# Editing a helical minibinder against a zinc ribbon protein

The target was a C4-type zinc ribbon domain-containing protein from Prosthecobacter sp., possibly just one domain of it. Nothing here rests on binding measurements; every structure and effect is a prediction.

Target sequence: MKQIANLIEDLGQLNELDTTKRRLEAKSSEFKRLTLEATGVRERLPTAILHHYDLRISRGKRGAAKMSNGTCGGCHLSLPSGQLSELRRDDESLQVCGNCSIFLLPEDPKPQEAPPPAAAEPATKPPRKRKVKAVT

Starting design: SSEIFEYMRREFSRIESAIIRRAREAGEEDMDELLEEMFERMEKIIDEVKEQVEDEEEEEEIDEMKLRAYLYAINIMKRLLRELRRSQ

In silico complex, binder last:
Amino acid sequence: MKQIANLIEDLGQLNELDTTKRRLEAKSSEFKRLTLEATGVRERLPTAILHHYDLRISRGKRGAAKMSNGTCGGCHLSLPSGQLSELRRDDESLQVCGNCSIFLLPEDPKPQEAPPPAAAEPATKPPRKRKVKAVT
Amino acid sequence: SSEIFEYMRREFSRIESAIIRRAREAGEEDMDELLEEMFERMEKIIDEVKEQVEDEEEEEEIDEMKLRAYLYAINIMKRLLRELRRSQ
């Protein structure tokens, strides 16, 4: 099991599953299905990560939250500037918010994969490919 | 007391250094085992220290130090893993 290689992705998946489960009745089939899926994700996470994540949840808090514009999605405070600098240097690092200790997940990295950054949006002439068929 | 926290910091540093040295020599598949070994060794130190503190504030400080030590080691190993994958 390669726990370290997919750590942030797996933690994000666990957080999504747990967030969705909070809206469901415990006896519903969807809750049970998501619980089984979460168990599989948990088997890929290091014990120390699960311990802190679960401790926060046991205290009525979220275990992880996304960052947005340098702001923690859990406590909604700006992250300390030193922490932001560290995240810029290593955006694959796993950190907890310097203010509230929630695990920090990256923003949705590609919510729109359509806009290519290099190609830029050609506001101009699309390469109009007209299939010219011989009149038959 | 501050003596017990200094003891814990030194023990964590020793454990981290030994595990990271072994991780630099390890292949990708061994790093997960090394991480779990490190956590087990740190938990033993934490249990020992928690037996000697009675104050809820000190127990919270121990929990904070534990989390920082785990994150430090995890992030070092994530960097080593990226280096291994790039150098093949």

The 88-residue starting design met the target with its second and third helices. Binder L35, I74, M77 and L81 gathered around target I4, while F39 and Y70 rested against target A48. Farther along the face, binder L67 and L71 covered target V96, and N75, K78, R79 and R82 made polar contacts with the target loop spanning D90 to L94. Each step edited the incumbent, the best design up to that point, and was judged against it.

## Step 1: position 79

Changing R to N at position 79 left the modelled interface about level. In binder helix 3, the salt bridge from R79 to target D90 became a hydrogen bond from N79. A neutral polar partner apparently served as well here, and the incumbent kept arginine.

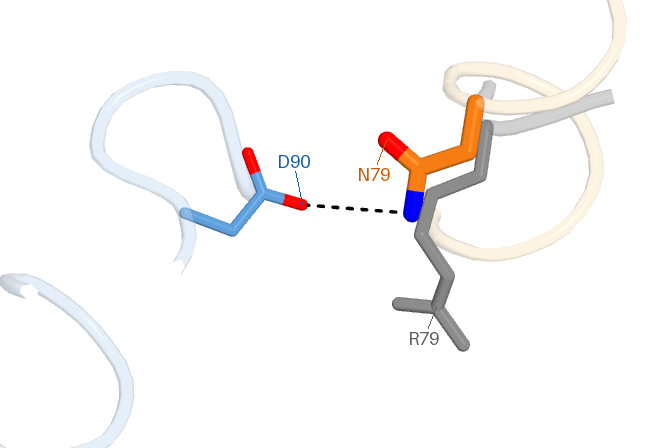
R79N beside target D90, with the old side chain in gray, the new one in orange and target residues in blue. These views use one predicted model apiece and draw its polar contacts as dashes; only those that persist from model to model count as bonds in the text.

## Step 2: positions 28 and 64

With E to Q at position 28 and E to N at position 64, the design outperformed the incumbent in silico and replaced it. Binder E28 in helix 2 had leaned on target K2, but Q28 made no lasting contact, nor did either residue at position 64 in helix 3. Both edits removed a negative charge, but the contacts do not explain the gain.

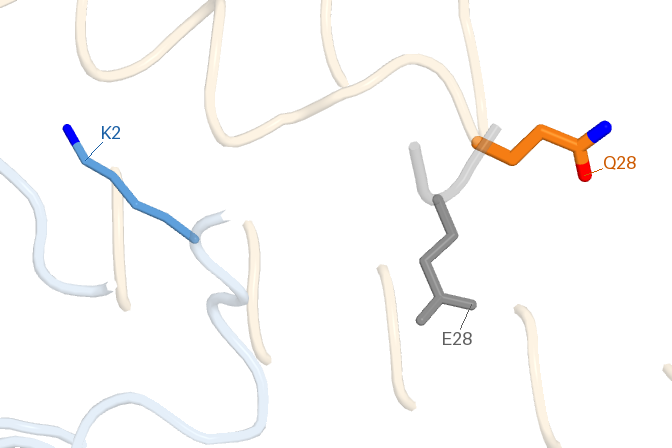
E28Q with target K2.

## Step 3: positions 35 and 66

L to W at position 35 and K to Q at position 66 made the modelled interface deteriorate sharply. In binder helix 2, tryptophan kept leucine's contact with target I4 and reached target L7 and P46 too, while binder M31 lost I4. In helix 3, Q66 gave up lysine's faint touch on target H51. The large ring may have crowded its neighbours, though either edit could have been responsible. Both were dropped.

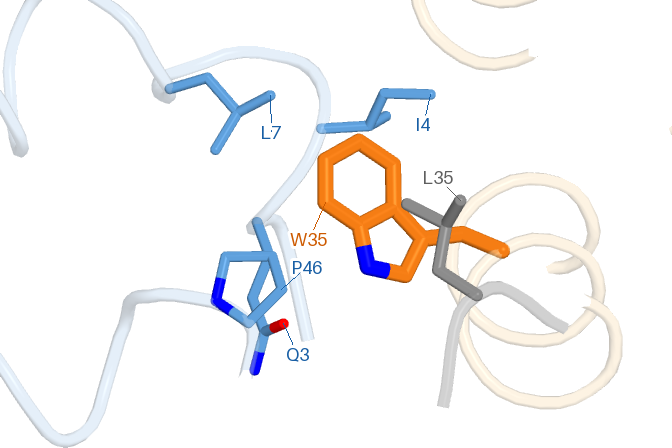
L35W with target Q3, I4, L7 and P46.

## Step 4: positions 67 and 70

L to Y at position 67, paired with Y to I at position 70, performed much like the incumbent and was not kept. In binder helix 3, Y67 retained target H52 but exchanged V96 for A48. I70 held only target A48, where tyrosine had also covered P46 and I49. Moving the ring by one helical turn seems to have redistributed the packing without net benefit.

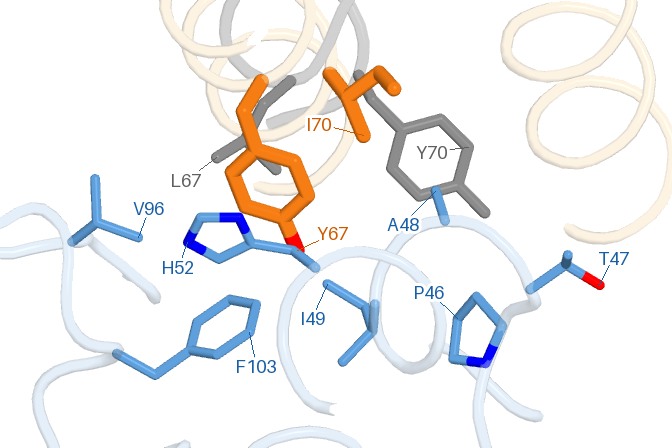
L67Y and Y70I with target P46 to I49, H52, V96 and F103.

## Step 5: position 75

The design carrying N to F at position 75 underperformed badly in silico. From binder helix 3, N75 had nestled against target S93 and hydrogen-bonded to the backbone of L94. Phenylalanine cannot make that bond and lay against the acidic target D90 instead. This lone edit suggested that the loop needs a compact polar partner, and asparagine stayed.

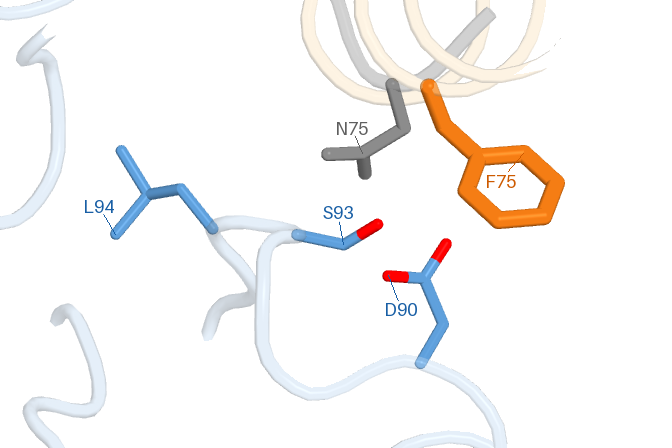
N75F with target D90, S93 and L94.

## Step 6: position 39

F to T at position 39 made little difference to the modelled interface. The ring in binder helix 2 had covered target T47 and A48, whereas threonine only grazed A48, and binder E36 lost its hydrogen bonds to T47. New contacts from binder L67 and L71 to target F103, and from R79 to target D90, may have compensated. The incumbent stood.

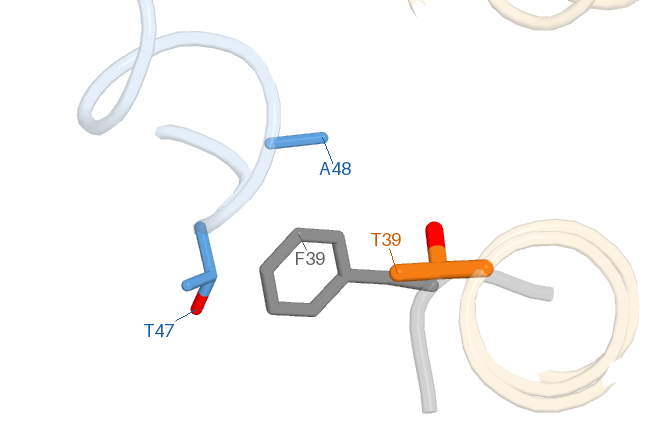
F39T with target T47 and A48.

## Step 7: position 67

After L to I at position 67, the modelled interface improved, giving a new incumbent. Isoleucine in binder helix 3 preserved the contacts with target H52 and V96 and added F103. Its branch near the backbone may suit this largely nonpolar patch better. Reaching F103 was probably not the whole reason, since leucine had done so in steps 5 and 6 without a gain.

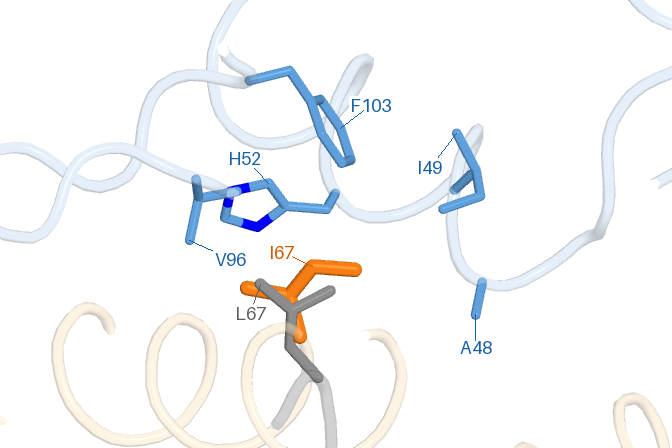
L67I with target A48, I49, H52, V96 and F103.

## Step 8: positions 43 and 81

Combining E to P at position 43 with L to G at position 81 caused a steep deterioration in the modelled interface. Binder E43 in helix 2 had only brushed target H51, but L81 in helix 3 had covered target M1 and I4. Neither replacement engaged the target, and binder K66 lost its hydrogen bond to H51. Proline and glycine both tend to destabilize helices, so either could have done harm. Neither was retained.

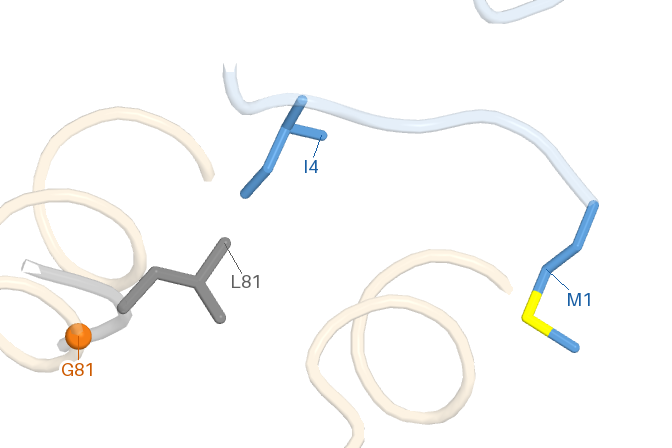
L81G with target M1 and I4.

## Step 9: positions 59 and 82

E to K at position 59 and R to E at position 82 produced a design that underperformed in silico and was set aside. Both reversed a charge in binder helix 3. R82 had formed salt bridges with target D90 and E92, which glutamate would be expected to repel, and those contacts vanished. Binder K59 also lost glutamate's marginal contact with target R59. Position 82 had more to lose, making it the likelier cause.

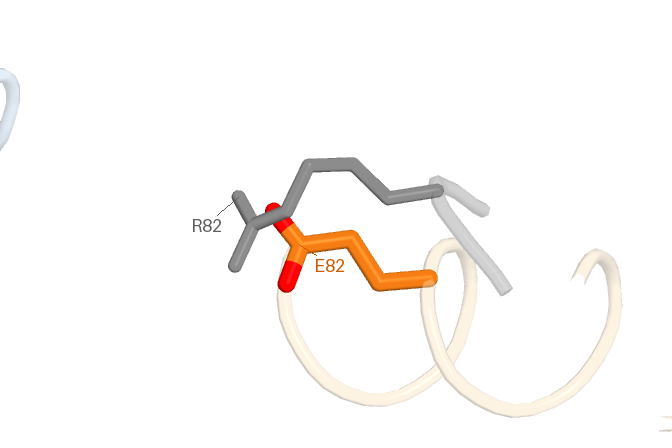
R82E, with the old binder laid onto the new pose and no target residue close enough to draw.

## Step 10: positions 32 and 60

The modelled interface held steady with D to K at position 32 and E to Q at position 60. In binder helix 2, D32 had lain against target M1, while K32 just skimmed Q3. In helix 3, Q60 stayed against target R59 but lost the salt bridge to target K61. Neither acid appeared essential, and the incumbent was unchanged.

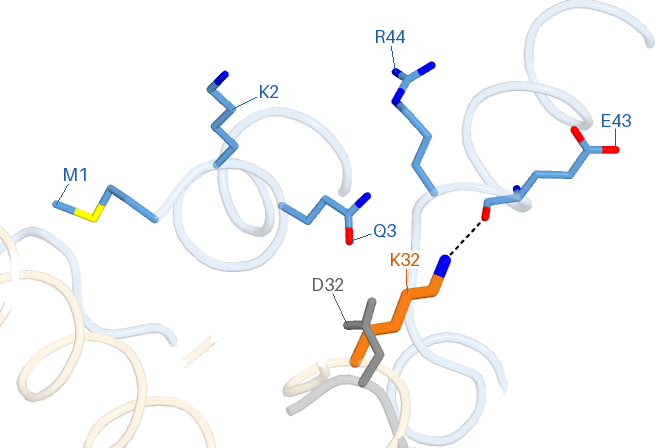
D32K with target M1, K2, Q3, E43 and R44.

## Step 11: positions 35 and 59

With L to R at position 35 and E to D at position 59, the modelled interface deteriorated. Binder L35 had lightly touched target I4, whereas arginine met M1. Binder D59 remained at the fringe of target R59. The binder repositioned, and its F39 left target T47 and A48. As in step 3, a larger residue may have fitted poorly at position 35, though again it was not tested alone. The pair was discarded.

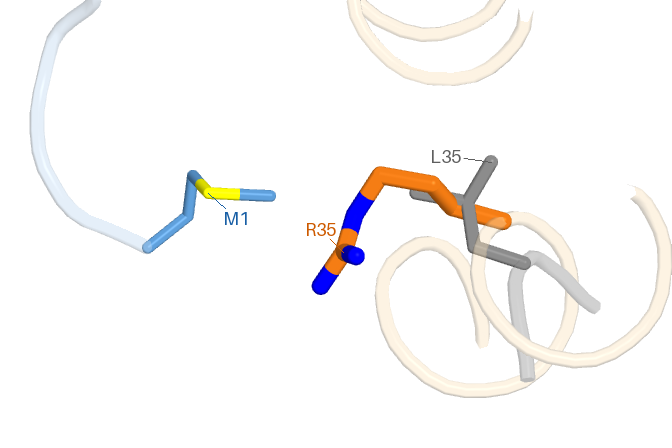
L35R with target M1, the old binder laid onto the new pose.

## Step 12: position 68

R to A at position 68 underperformed the incumbent by a wide margin in silico. In the incumbent, this helix 3 arginine lay along target V96 and hydrogen-bonded to S101 and the backbone of C97. Alanine offered none of this, and the binder settled differently, with its F39 leaving target T47 and A48. The long side chain with its polar tip probably anchored the pose, and it stayed.

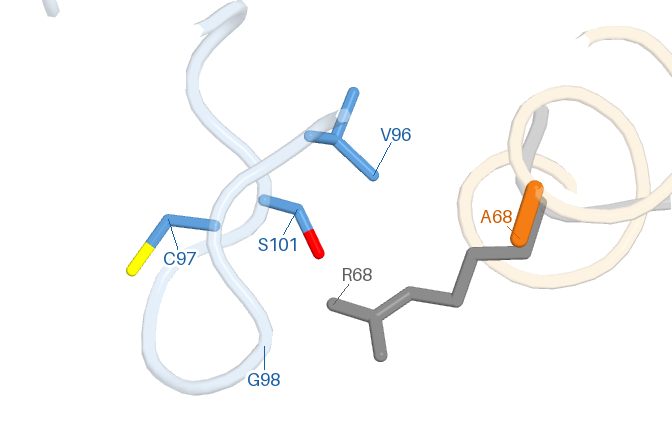
R68A with target V96, C97, G98 and S101.

## Step 13: positions 31 and 32

M to F at position 31 and D to L at position 32 neither helped nor hurt appreciably in silico. Both original residues in binder helix 2 had contacted target M1. F31 instead glanced off target I4, and L32 rested on Q3. Extra hydrophobicity by the target's N terminus brought no evident benefit and was not adopted.

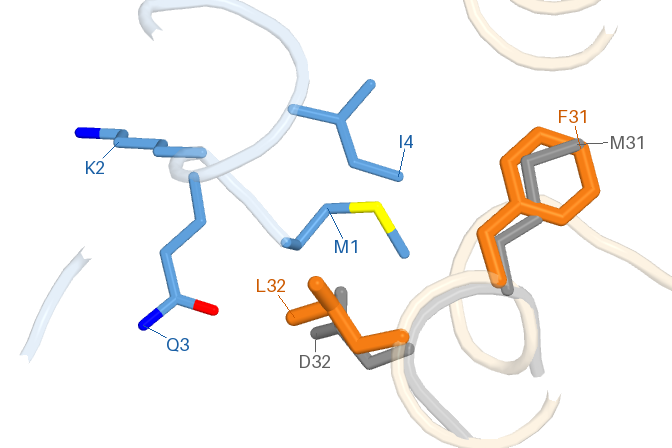
M31F and D32L with target M1, K2, Q3 and I4.

## Step 14: positions 36 and 85

A design with E to A at position 36 and R to D at position 85 roughly matched the incumbent in silico without displacing it. In binder helix 2, alanine removed the hydrogen bonds to the side chain and backbone of target T47. In helix 3, D85 lost arginine's slight contact with target A5. The T47 bonds looked dispensable, as in step 6, perhaps because water can readily replace them.

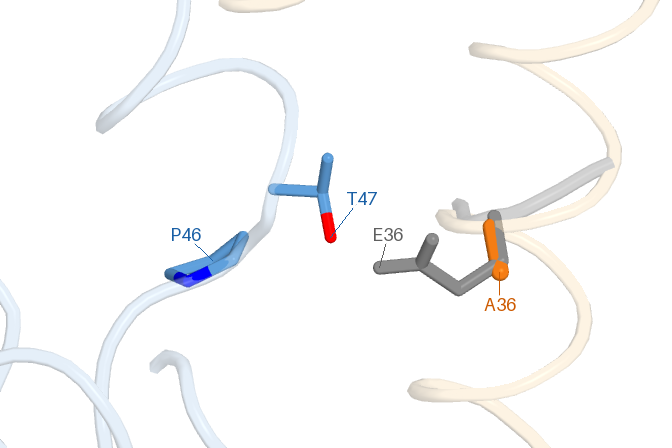
E36A with target P46 and T47.

## Step 15: positions 68 and 81

The modelled interface deteriorated markedly after R to W at position 68 and L to V at position 81, both in binder helix 3. W68 lay against target V96 and G98 but lacked arginine's hydrogen bonds to C97 and S101. V81 lost target I4 and scarcely reached M1, and the binder moved. Together with step 12, this suggested that bulk cannot replace those bonds, although the shorter valine may have contributed. Both edits were rejected.

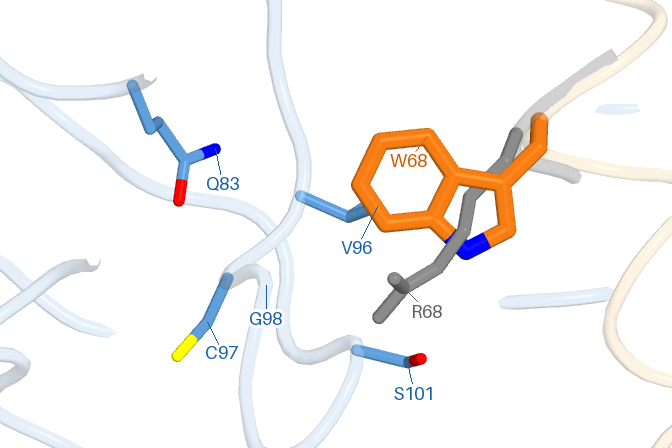
R68W with target Q83, V96, C97, G98 and S101.

## Step 16: positions 43 and 85

E to P at position 43, together with R to A at position 85, underperformed heavily in silico and was dropped. Only faint contacts, with target H51 and A5 respectively, were lost directly. As in step 8, however, binder K66 lost its bond to H51. Because position 85 had tolerated aspartate, the likelier cause was proline distorting binder helix 2.

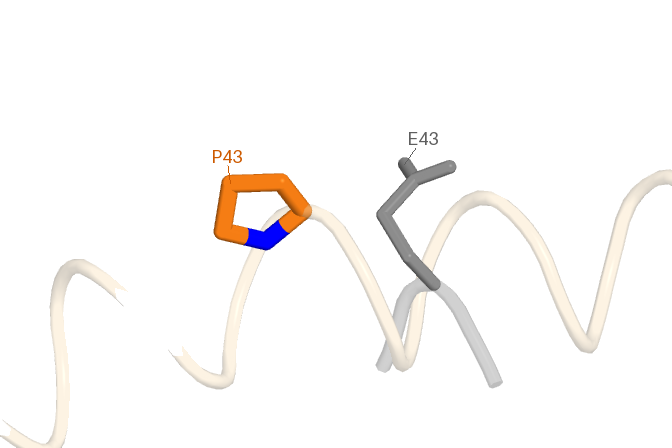
E43P, with the old binder laid onto the new pose and no target residue near enough to draw.

## Step 17: positions 63 and 82

D to I at position 63 and R to Q at position 82 left performance in silico essentially unchanged, so the incumbent remained. In binder helix 3, I63 kept the contact with target L55 but not the salt bridge to target R59, which binder E59 took up. Q82 traded the salt bridges with target D90 and E92 for a hydrogen bond to E92. Set beside step 9, this suggested that the acidic loop accepts a neutral donor more readily than another acid.

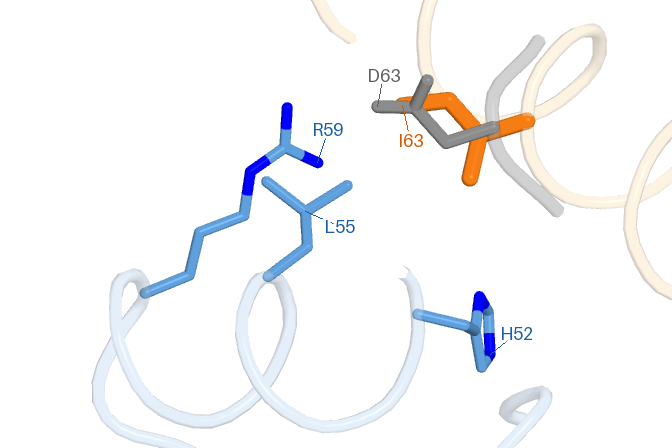
D63I with target H52, L55 and R59.

## Step 18: positions 28 and 63

Q to R at position 28 and D to P at position 63 led to a severe deterioration of the modelled interface. Binder R28 lost glutamine's fleeting contact with target M1, and P63 engaged neither target L55 nor R59. Since isoleucine had been tolerated at 63, proline probably disturbed helix 3 itself, though a role for R28 cannot be excluded. The edits were not kept.

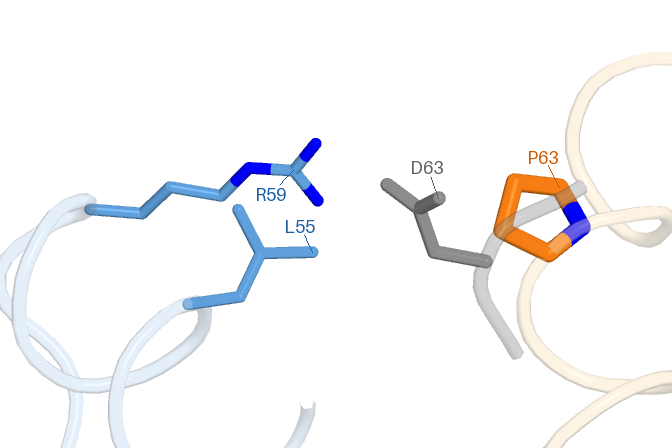
D63P with target L55 and R59.

## Step 19: positions 65 and 74

With M to I at position 65 and I to L at position 74, the design outperformed the incumbent in silico and took its place. In binder helix 3, neither residue at 65 engaged the target, and L74 contacted target I4 and L7 just as isoleucine had. Leucine may have fitted that nonpolar surface better, or I65 may have helped the binder's own packing. The contacts do not settle it.

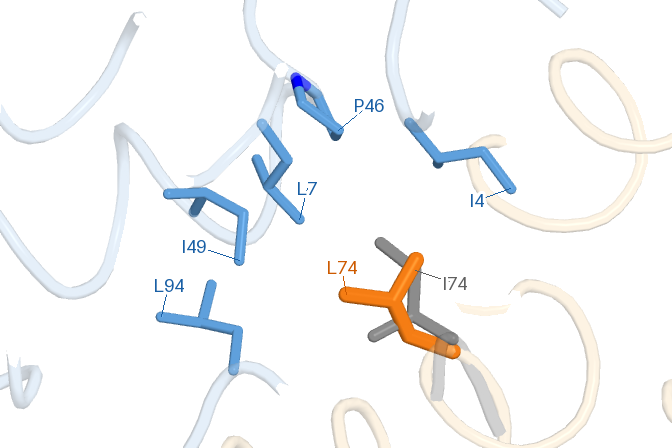
I74L with target I4, L7, P46, I49 and L94.

## The resulting design

The design from step 19 was the best overall. It far outperformed the starting design in silico, and its interface was predicted with confidence. It carried Q28, N64, I65, I67 and L74, and in this model binder N64 hydrogen-bonded to target S101.

Final design: SSEIFEYMRREFSRIESAIIRRAREAGQEDMDELLEEMFERMEKIIDEVKEQVEDEEEEEEIDNIKIRAYLYALNIMKRLLRELRRSQ

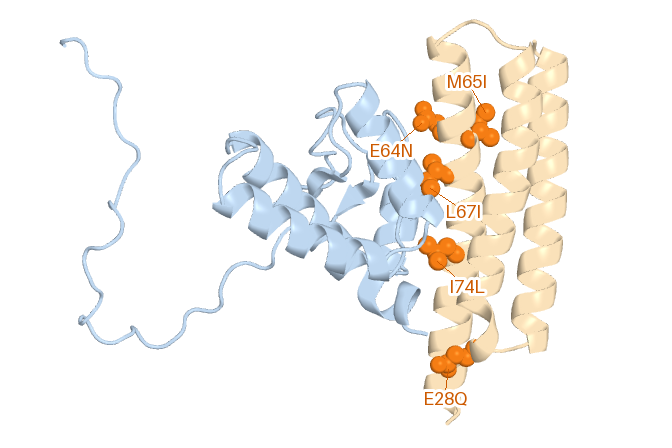
The whole final complex, with the target in pale blue, the binder in pale orange and side chains that differ from the start as orange spheres.

## What this target wants from a binder

The predictions favored an interface carried mainly by binder helix 3. Its clearest needs were arginine at 68, bonding to target S101 and the C97 backbone, and a small polar residue, asparagine, at 75 for the L94 backbone. Aliphatic side chains supplied the nonpolar centre: isoleucine at 67 against target H52, V96 and F103, leucine at 71 against L94 and V96, and leucine at 74 against I4 and L7. Position 71 was never varied, and 74 changed only alongside 65.

Near target D90 and E92, the models accepted arginine or a neutral amide at binder positions 79 and 82. Binder positions 31, 32, 36, 39, 60 and 85 were also forgiving of the substitutions tried.

The predictions most clearly disfavored losing the hydrogen bonds at binder positions 68 and 75. From paired edits, and so with less certainty, they also argued against proline within the helices, an acid at 82, a larger residue at 35 and a smaller one at 81.